# Designing a minibinder for a MORN repeat protein

The target is a MORN repeat protein from Magnetobacterium: MLSSAAVFGQCIEGDCVNGQGTAVFDNGDRYTGQWKGGKRDGQGTYELRNGDKFVGGFRDDKASGPGTLTREDGAVITGVWKDGSIAGDATMLKISGKVKRLRGKKDNSNDKK

The starting binder is: MDEKLKKYLKELQKERVEMQEEKKGDKEPVEAITLLIMIVIFMMEGKLGKALKVMNTPEFKEALKKYPEVVKKLLKLFKEAKQ

This is the structural model for those sequences.
């Protein structure tokens, strides 16, 4: 049995150092995607144990850049991530077609863009 | 098919970012692309019934009317995924 530290991953397929690979983590999460220097970096899919799923960019083990979180209930949250959190404006869409604007905590959102 | 959908999703995500930055006052293009993103993700998960449910919403029908070229790409991929 693997020795558990807080969030250890086991590479189960491919190259989880510098390439395309899949890892399963102690908390039940799973990542399939690009790796650089043993860290998630590039495009990838992160599946959370609770059924939520993120598809998008990663940098230094954290969601970064454009990405989309699909919640287990079917809702979709799409926008830009920074350091694992939504940055700036994001859009939440439910299967009914309703749209809701979500604001991330980043950019000091004096959103004059 | 899966690789085609992944590629298209990446394009839609990038396009959404660009539209968000350019046209702050006009949110219809961003909302339309978000609908397409949702549909593509359902297709990637094999949930074609849910994808179709979103495609039957008034919001999607409006997107098809206003942005036909973008929506046509999606419809082509959906047709292929049904096979």
């Amino acid at each position: 049995m693997l020795s558990s530290a807080a969030v250890f991953g086991q590479c189960i397929e491919g190259d989880c150092v510098n390439g395309q690979g899949t890892a399963v983590f102690d908390n039940g999460d799973r990542y399939t995607g690009q790796w650089k220097g043993g860290k998630r970096d590039g495009q990838g899919t992160y599946e959370l144990r609770n059924g939520d799923k993120f598809v998008g960019g990663f940098r230094d083990d954290k969601a970064s850049g454009p990405g989309t979180l699909t919640r287990e209930d079917g809702a979709v949250i799409t926008g830009v991530w920074k350091d694992g959190s939504i940055a700036g404006d994001a859009t939440m869409l439910k299967i009914s077609g309703k749209v809701k604007r979500l604001r991330g905590k980043k950019d000091n959102s004096n959103d004059k863009k | 098919m899966d690789e085609k959908l992944k590629k298209y999703l990446k394009e839609l995500q990038k396009e959404r970012v660009e539209m968000q930055e350019e046209k702050k006052g006009d949110k219809e293009p961003v909302e339309a692309i978000t609908l397409l993103i949702m549909i593509v993700i359902f297709m990637m998960e094999g949930k074609l019934g849910k994808a179709l449910k979103v495609m039957n919403t008034p919001e999607f029908k409006e997107a098809l009317k206003k942005y036909p070229e973008v929506v046509k790409k999606l419809l082509k991929l959906f047709k292929e995924a049904k096979q």

Every structure and binding outcome here comes from computation rather than experiment.

## Around target T78, V80 and T91

Which way does binding move with the binder mutations R16→Y, M38→Q and E59→N? R16 hydrogen-bonds to target T78 and T91, M38 lies against target V76 and L93 through I95, and E59 meets target G97.

Predicted binding improves greatly, making this design the baseline. Y16 covers target T78, G79 and T91 and adds a hydrogen bond to the T91 backbone. Binder Q38 and Q20 bond to the backbone of target G74 and D89, respectively. Satisfying exposed backbone groups may explain the shared gain.

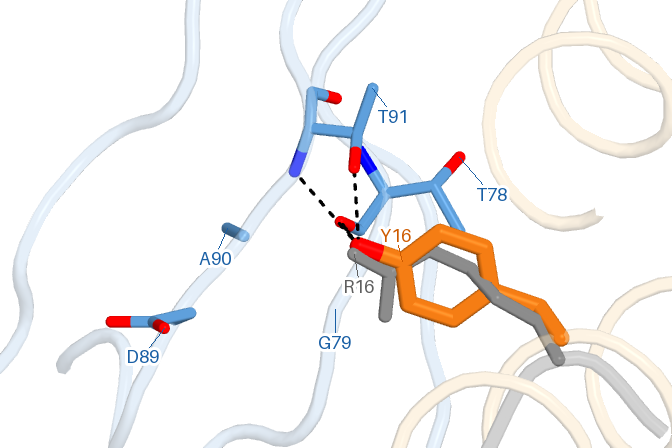
R16→Y near target T78, G79 and T91, with the old side chain gray, the new one orange and target residues blue. In every panel, a dashed line is a polar contact in that particular model; the text goes by what most predictions agree on, which may be fewer bonds.

Would a colleague be justified in expecting poorer binding from Q20→V, T34→A and L75→K? Q20 bonds to target D89, T34 rests on target T91 and L93, and L75 has no lasting contact.

Yes, predicted binding is far poorer, so the baseline stays. V20 touches target D89 without the hydrogen bond, and the small A34 no longer reaches target T91. Either loss could matter.

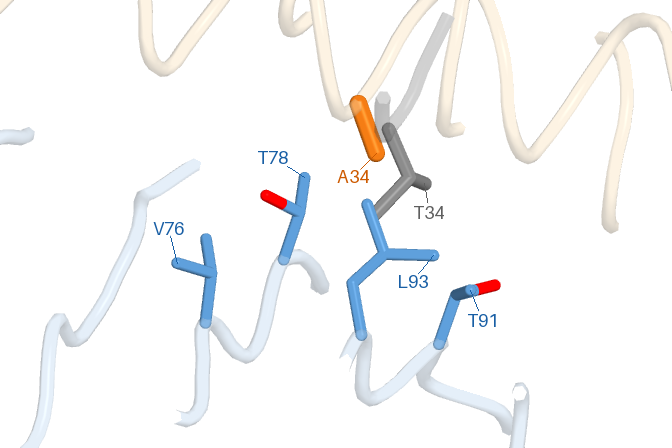
T34→A near target T78, T91 and L93.

Could K6→L with V17→A weaken the interaction? K6 has no regular partner, while V17 nestles against target P66 and V80.

Yes, it is predicted to weaken, and both are dropped. L6 only grazes the target, and A17 loses target V80, probably leaving that nonpolar patch underfilled.

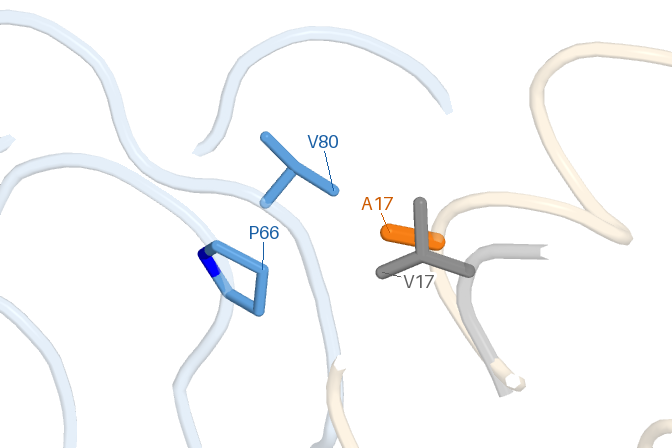
V17→A beside target P66 and V80.

Does a design with Y16→F, T34→F and E45→D outperform the baseline? Y16 bonds to target T78 and T91, T34 meets target T91 and L93, and E45 skims target K53 and T70.

No, it is predicted to underperform badly, with no reliable bound arrangement. Losing the tyrosine hydroxyl or crowding binder position 34 could be responsible.

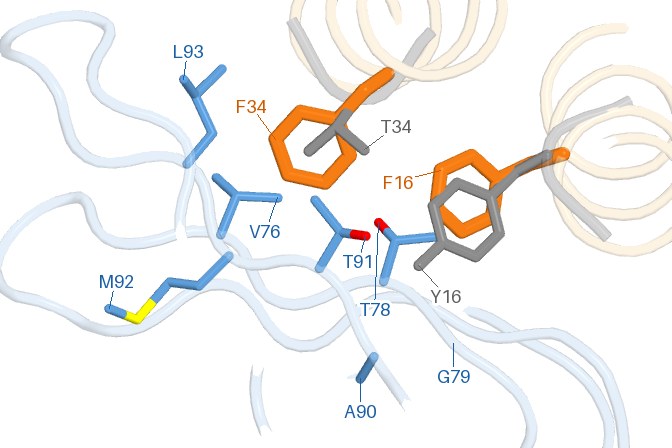
Y16→F and T34→F near target T78, T91 and L93.

## From target V99 across to V55

Could K27→N, E31→I and L64→M cost the binder some grip? K27 lies against target R101 and E31 against target V99, while L64 has no stable target contact.

No, the predicted grip stays about the same, and the baseline is kept. N27 leaves target R101 and I31 still meets target V99, suggesting a tolerant edge of the interface.

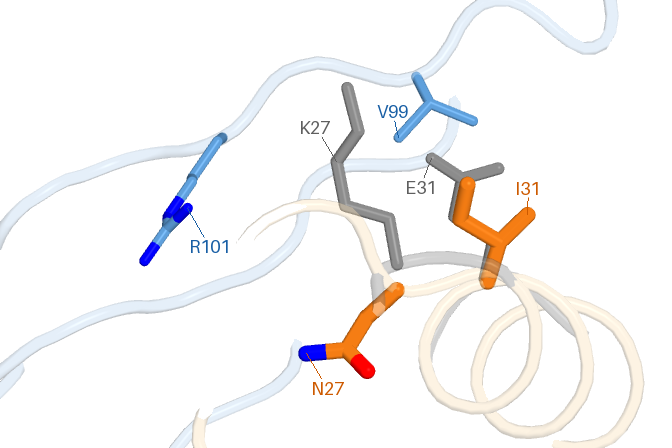
E31→I and K27→N beside target V99 and R101.

In which direction do K10→A, E31→Q and I41→L shift binding? K10 touches target Q43, E31 target V99, and I41 target T68 and T70.

Predicted binding improves, and all three enter the baseline. A10 gives up its contact, Q31 keeps target V99, and L41 spans target V55 and T68. Leucine's shape may suit this surface better, though its effect is not isolated.

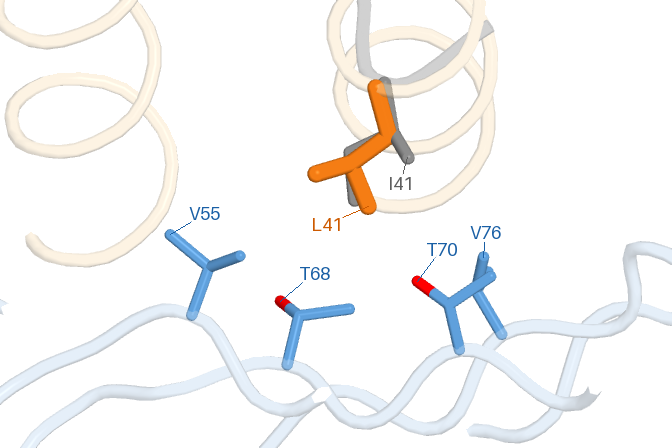
I41→L among target V55, T68, T70 and V76.

## The central strands and their flanks

Is a colleague's suspicion fair that Y16→E, V17→K and E45→A impair binding? Y16 lies over target T78, G79 and T91, V17 meets target P66 and V80, and E45 now forms a salt bridge with target K53.

Yes, the prediction is far worse and yields no dependable complex. Placing charges where a ring and a nonpolar side chain sat is plausibly costly.

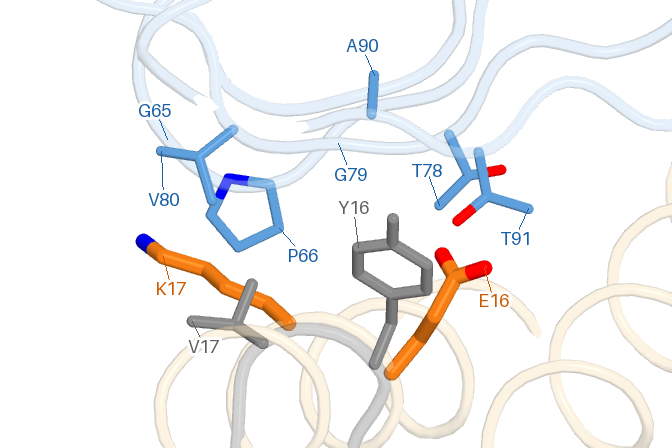
Y16→E and V17→K laid onto the earlier design's pose, near target P66, T78, V80 and T91.

Might Q13→M, Y16→M and F42→Y weaken the interaction? Q13 hydrogen-bonds to target T68 and the V55 backbone, Y16 bonds to target T78 and T91, and F42 covers target G74 and I95.

Yes, predicted binding weakens sharply, and the binder cannot be placed with confidence. Methionine probably cannot replace the hydrogen bonding of either glutamine or tyrosine.

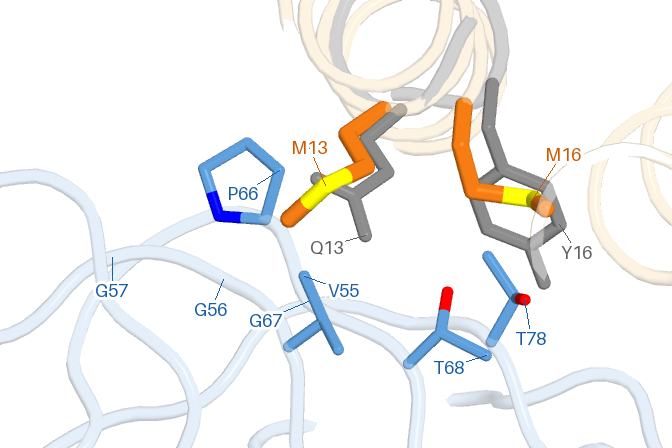
Y16→M and Q13→M laid onto the earlier design's pose, near target V55, T68 and T78.

Do L9→F, E45→D and N59→D together beat the baseline? L9 touches target V55, E45 pairs with target K53, and N59 bonds to the backbone of target G97.

No, the design falls far short in prediction. F9 adds target T68 and D45 keeps the salt bridge, while D59 loses its hydrogen bond. These contacts hardly explain so large a drop.

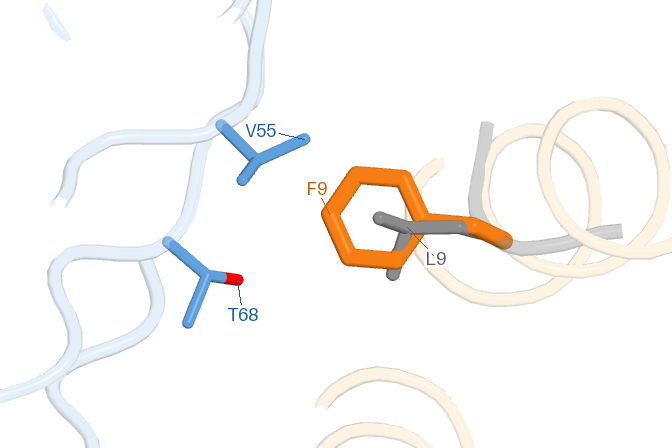
L9→F beside target V55 and T68.

Could Y16→T, L41→K and E45→Q loosen the binder's hold? Y16 engages target T78 through G79 and T91, L41 sits on target V55 and T68, and E45 pairs with target K53.

Yes, the modelled hold loosens greatly, leaving no trustworthy placement. Threonine likely lacks tyrosine's reach, and lysine brings charge to a spot that seems to prefer hydrocarbon.

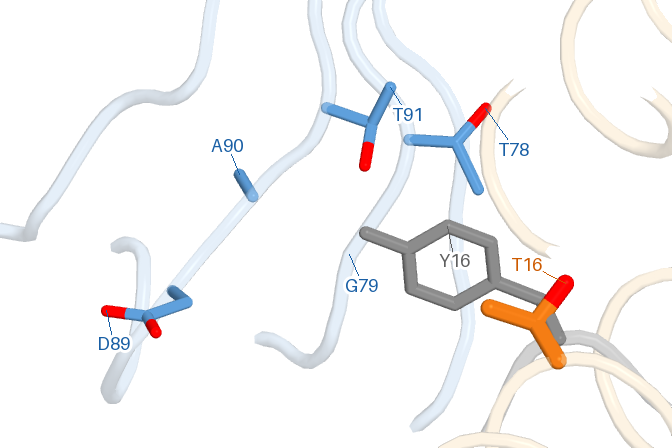
Y16→T laid onto the earlier design's pose, near target T78, G79 and T91.

Where does binding go with V17→F, K27→A and Q31→W? V17 fits against target P66 and V80, K27 lies by the likewise positive target R101, and Q31 touches target V99.

Predicted binding deteriorates steeply, and no convincing complex emerges. The new rings may be too bulky, but neither is tested alone.

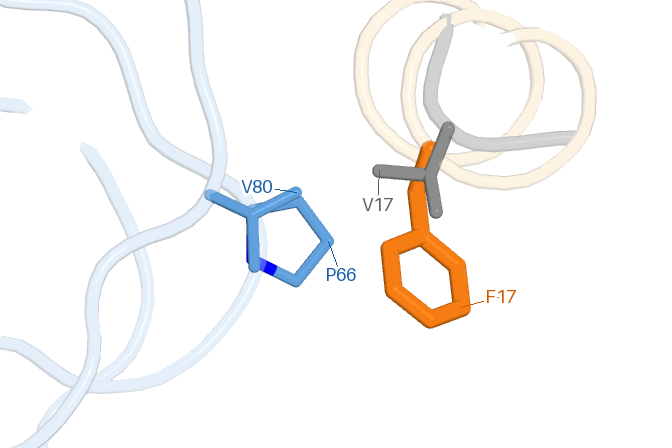
V17→F beside target P66 and V80.

Do L35→H and E45→K make a poorer binder, as a colleague supposes? L35 leans on target L93, and E45 pairs with target K53.

Yes, far poorer by prediction. H35 still meets target L93, but K45 loses the salt bridge. Binder Q38 also lets go of target G74 and V76, and binder F42 of target I95, suggesting that the second helix sits less well.

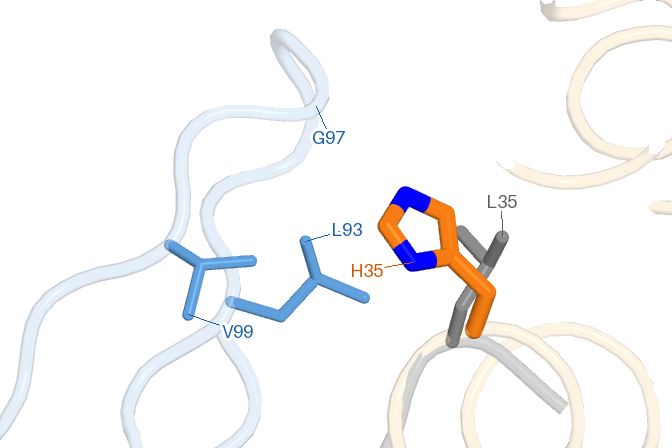
L35→H near target L93, G97 and V99.

Could the interaction suffer from Q13→N, K27→E and F42→W? Q13 bonds to target V55 and T68, K27 adjoins target R101, and F42 rests on target G74 and I95.

Yes, it is expected to suffer greatly, and the bound geometry is uncertain. Asparagine may be too short for glutamine's hydrogen bonds, or tryptophan too large for its site.

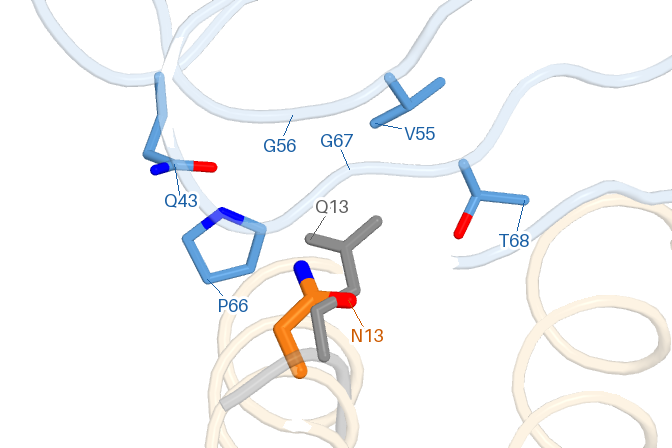
Q13→N laid onto the earlier design's pose, near target V55, G67 and T68.

## Along the binder's second helix

Does pairing K6→L with E45→R outperform the baseline? K6 has no lasting contact, and E45 holds its salt bridge to target K53.

Yes, it is predicted to bind better and becomes the baseline. L6 only brushes target T45 and V55, while R45 bonds to the backbone of target G51 despite the positive target K53 nearby. Since lysine here belongs to a much poorer design, arginine's reach and hydrogen bonding may matter more than its charge.

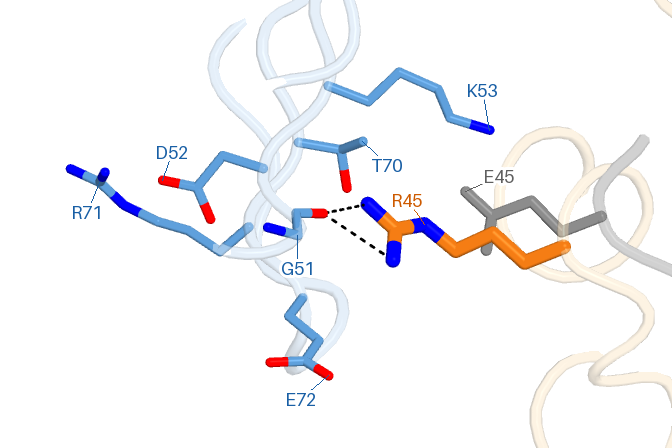
E45→R near target G51, K53 and E72.

Could L9→M, Q31→I and L41→I sacrifice some grip? L9 meets target V55, Q31 target V99, and L41 now target T68 and T70.

Yes, the predicted grip is much looser. M9 and I31 keep their partners, but I41 loses target T68. Isoleucine at binder position 31 appears tolerated earlier, so suspicion falls on positions 41 and 9.

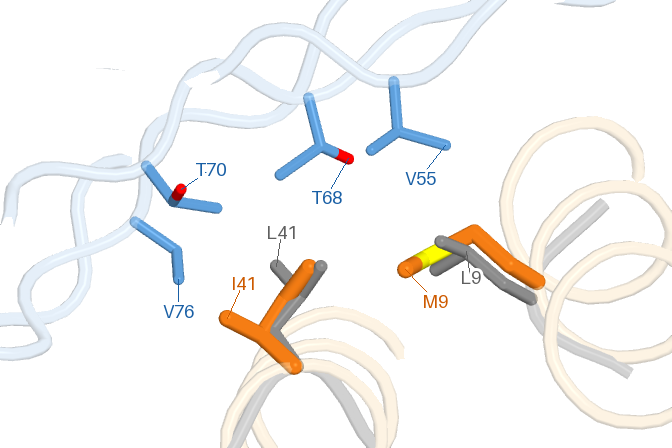
L41→I and L9→M near target V55, T68 and T70.

How does binding respond to T34→V, L35→S and F42→L? T34 touches target T91 and L93, L35 target L93, and F42 target G74 and I95.

Predicted binding improves, and the baseline takes all three. V34 adds target T78, S35 nearly leaves target L93, and L42 keeps target I95. Binder Q38 gains a bond to the target L93 backbone. Valine, threonine's nonpolar counterpart, may fit more snugly while smaller neighbors let the helix settle.

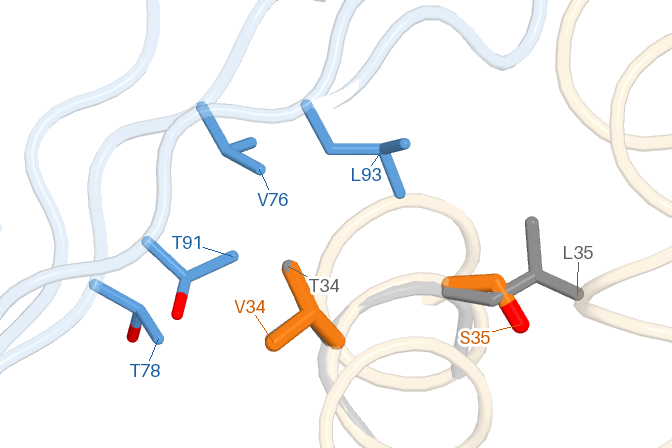
T34→V and L35→S near target T78, T91 and L93.

Should we believe a colleague who expects poorer binding from G25→K and V30→I? G25 sits in a loop without steady target contact, and V30 just skims target T91.

No, predicted binding is comparable, and the baseline stands. K25 finds no partner and I30 remains marginal, which probably explains the indifference.

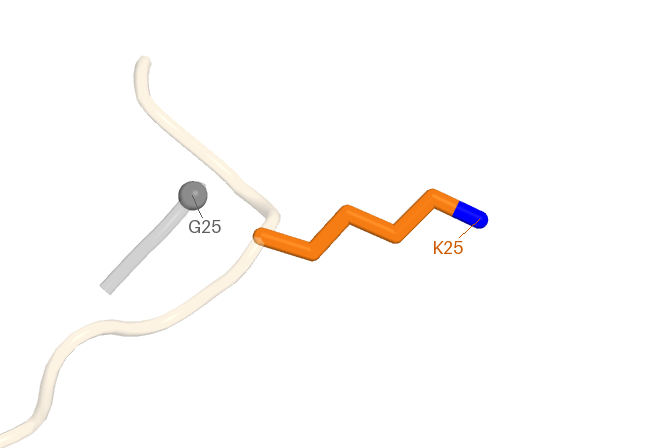
G25→K, with no target residue close enough to draw.

## What the target wants

The best design overall is the baseline completed by T34→V, L35→S and F42→L, predicted to bind far better than the start: MDEKLLKYLAELQKEYVEMQEEKKGDKEPVQAIVSLIQIVLLMMRGKLGKALKVMNTPNFKEALKKYPEVVKKLLKLFKEAKQ

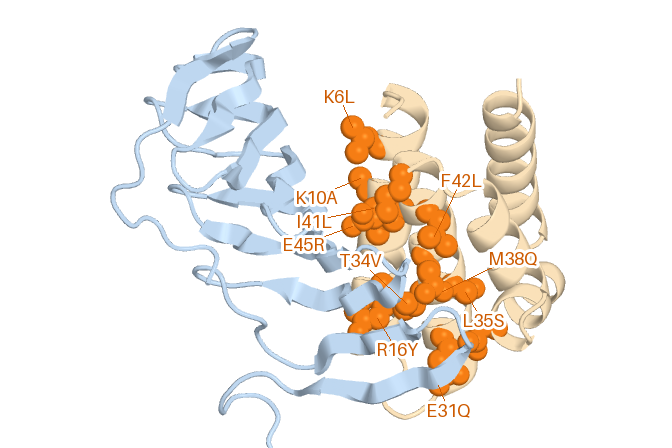
The final complex, with the target pale blue, the binder pale orange and side chains that differ from the start as orange spheres.

The predictions favor side chains that hydrogen-bond to the target's strand backbone: binder Q13 to target V55, Y16 to target T78 and T91, and Q38 to target G74 and L93. In the final model, binder R45 reaches the backbone of target G51, T70 and R71 and forms a salt bridge with target E72.

Between these anchors, they favor moderately sized nonpolar residues: binder L9 on target V55, V17 on target P66 and V80, V34 on target T78, T91 and L93, I37 and L41 on target T68, and L42 on target I95. Binder positions 25, 27, 30 and 31 look more forgiving.

They disfavor designs that replace binder Y16 or Q13, shrink or greatly enlarge positions 17 and 34, or put lysine at 17 or 41. Because the mutations come in groups, each of these preferences remains an inference.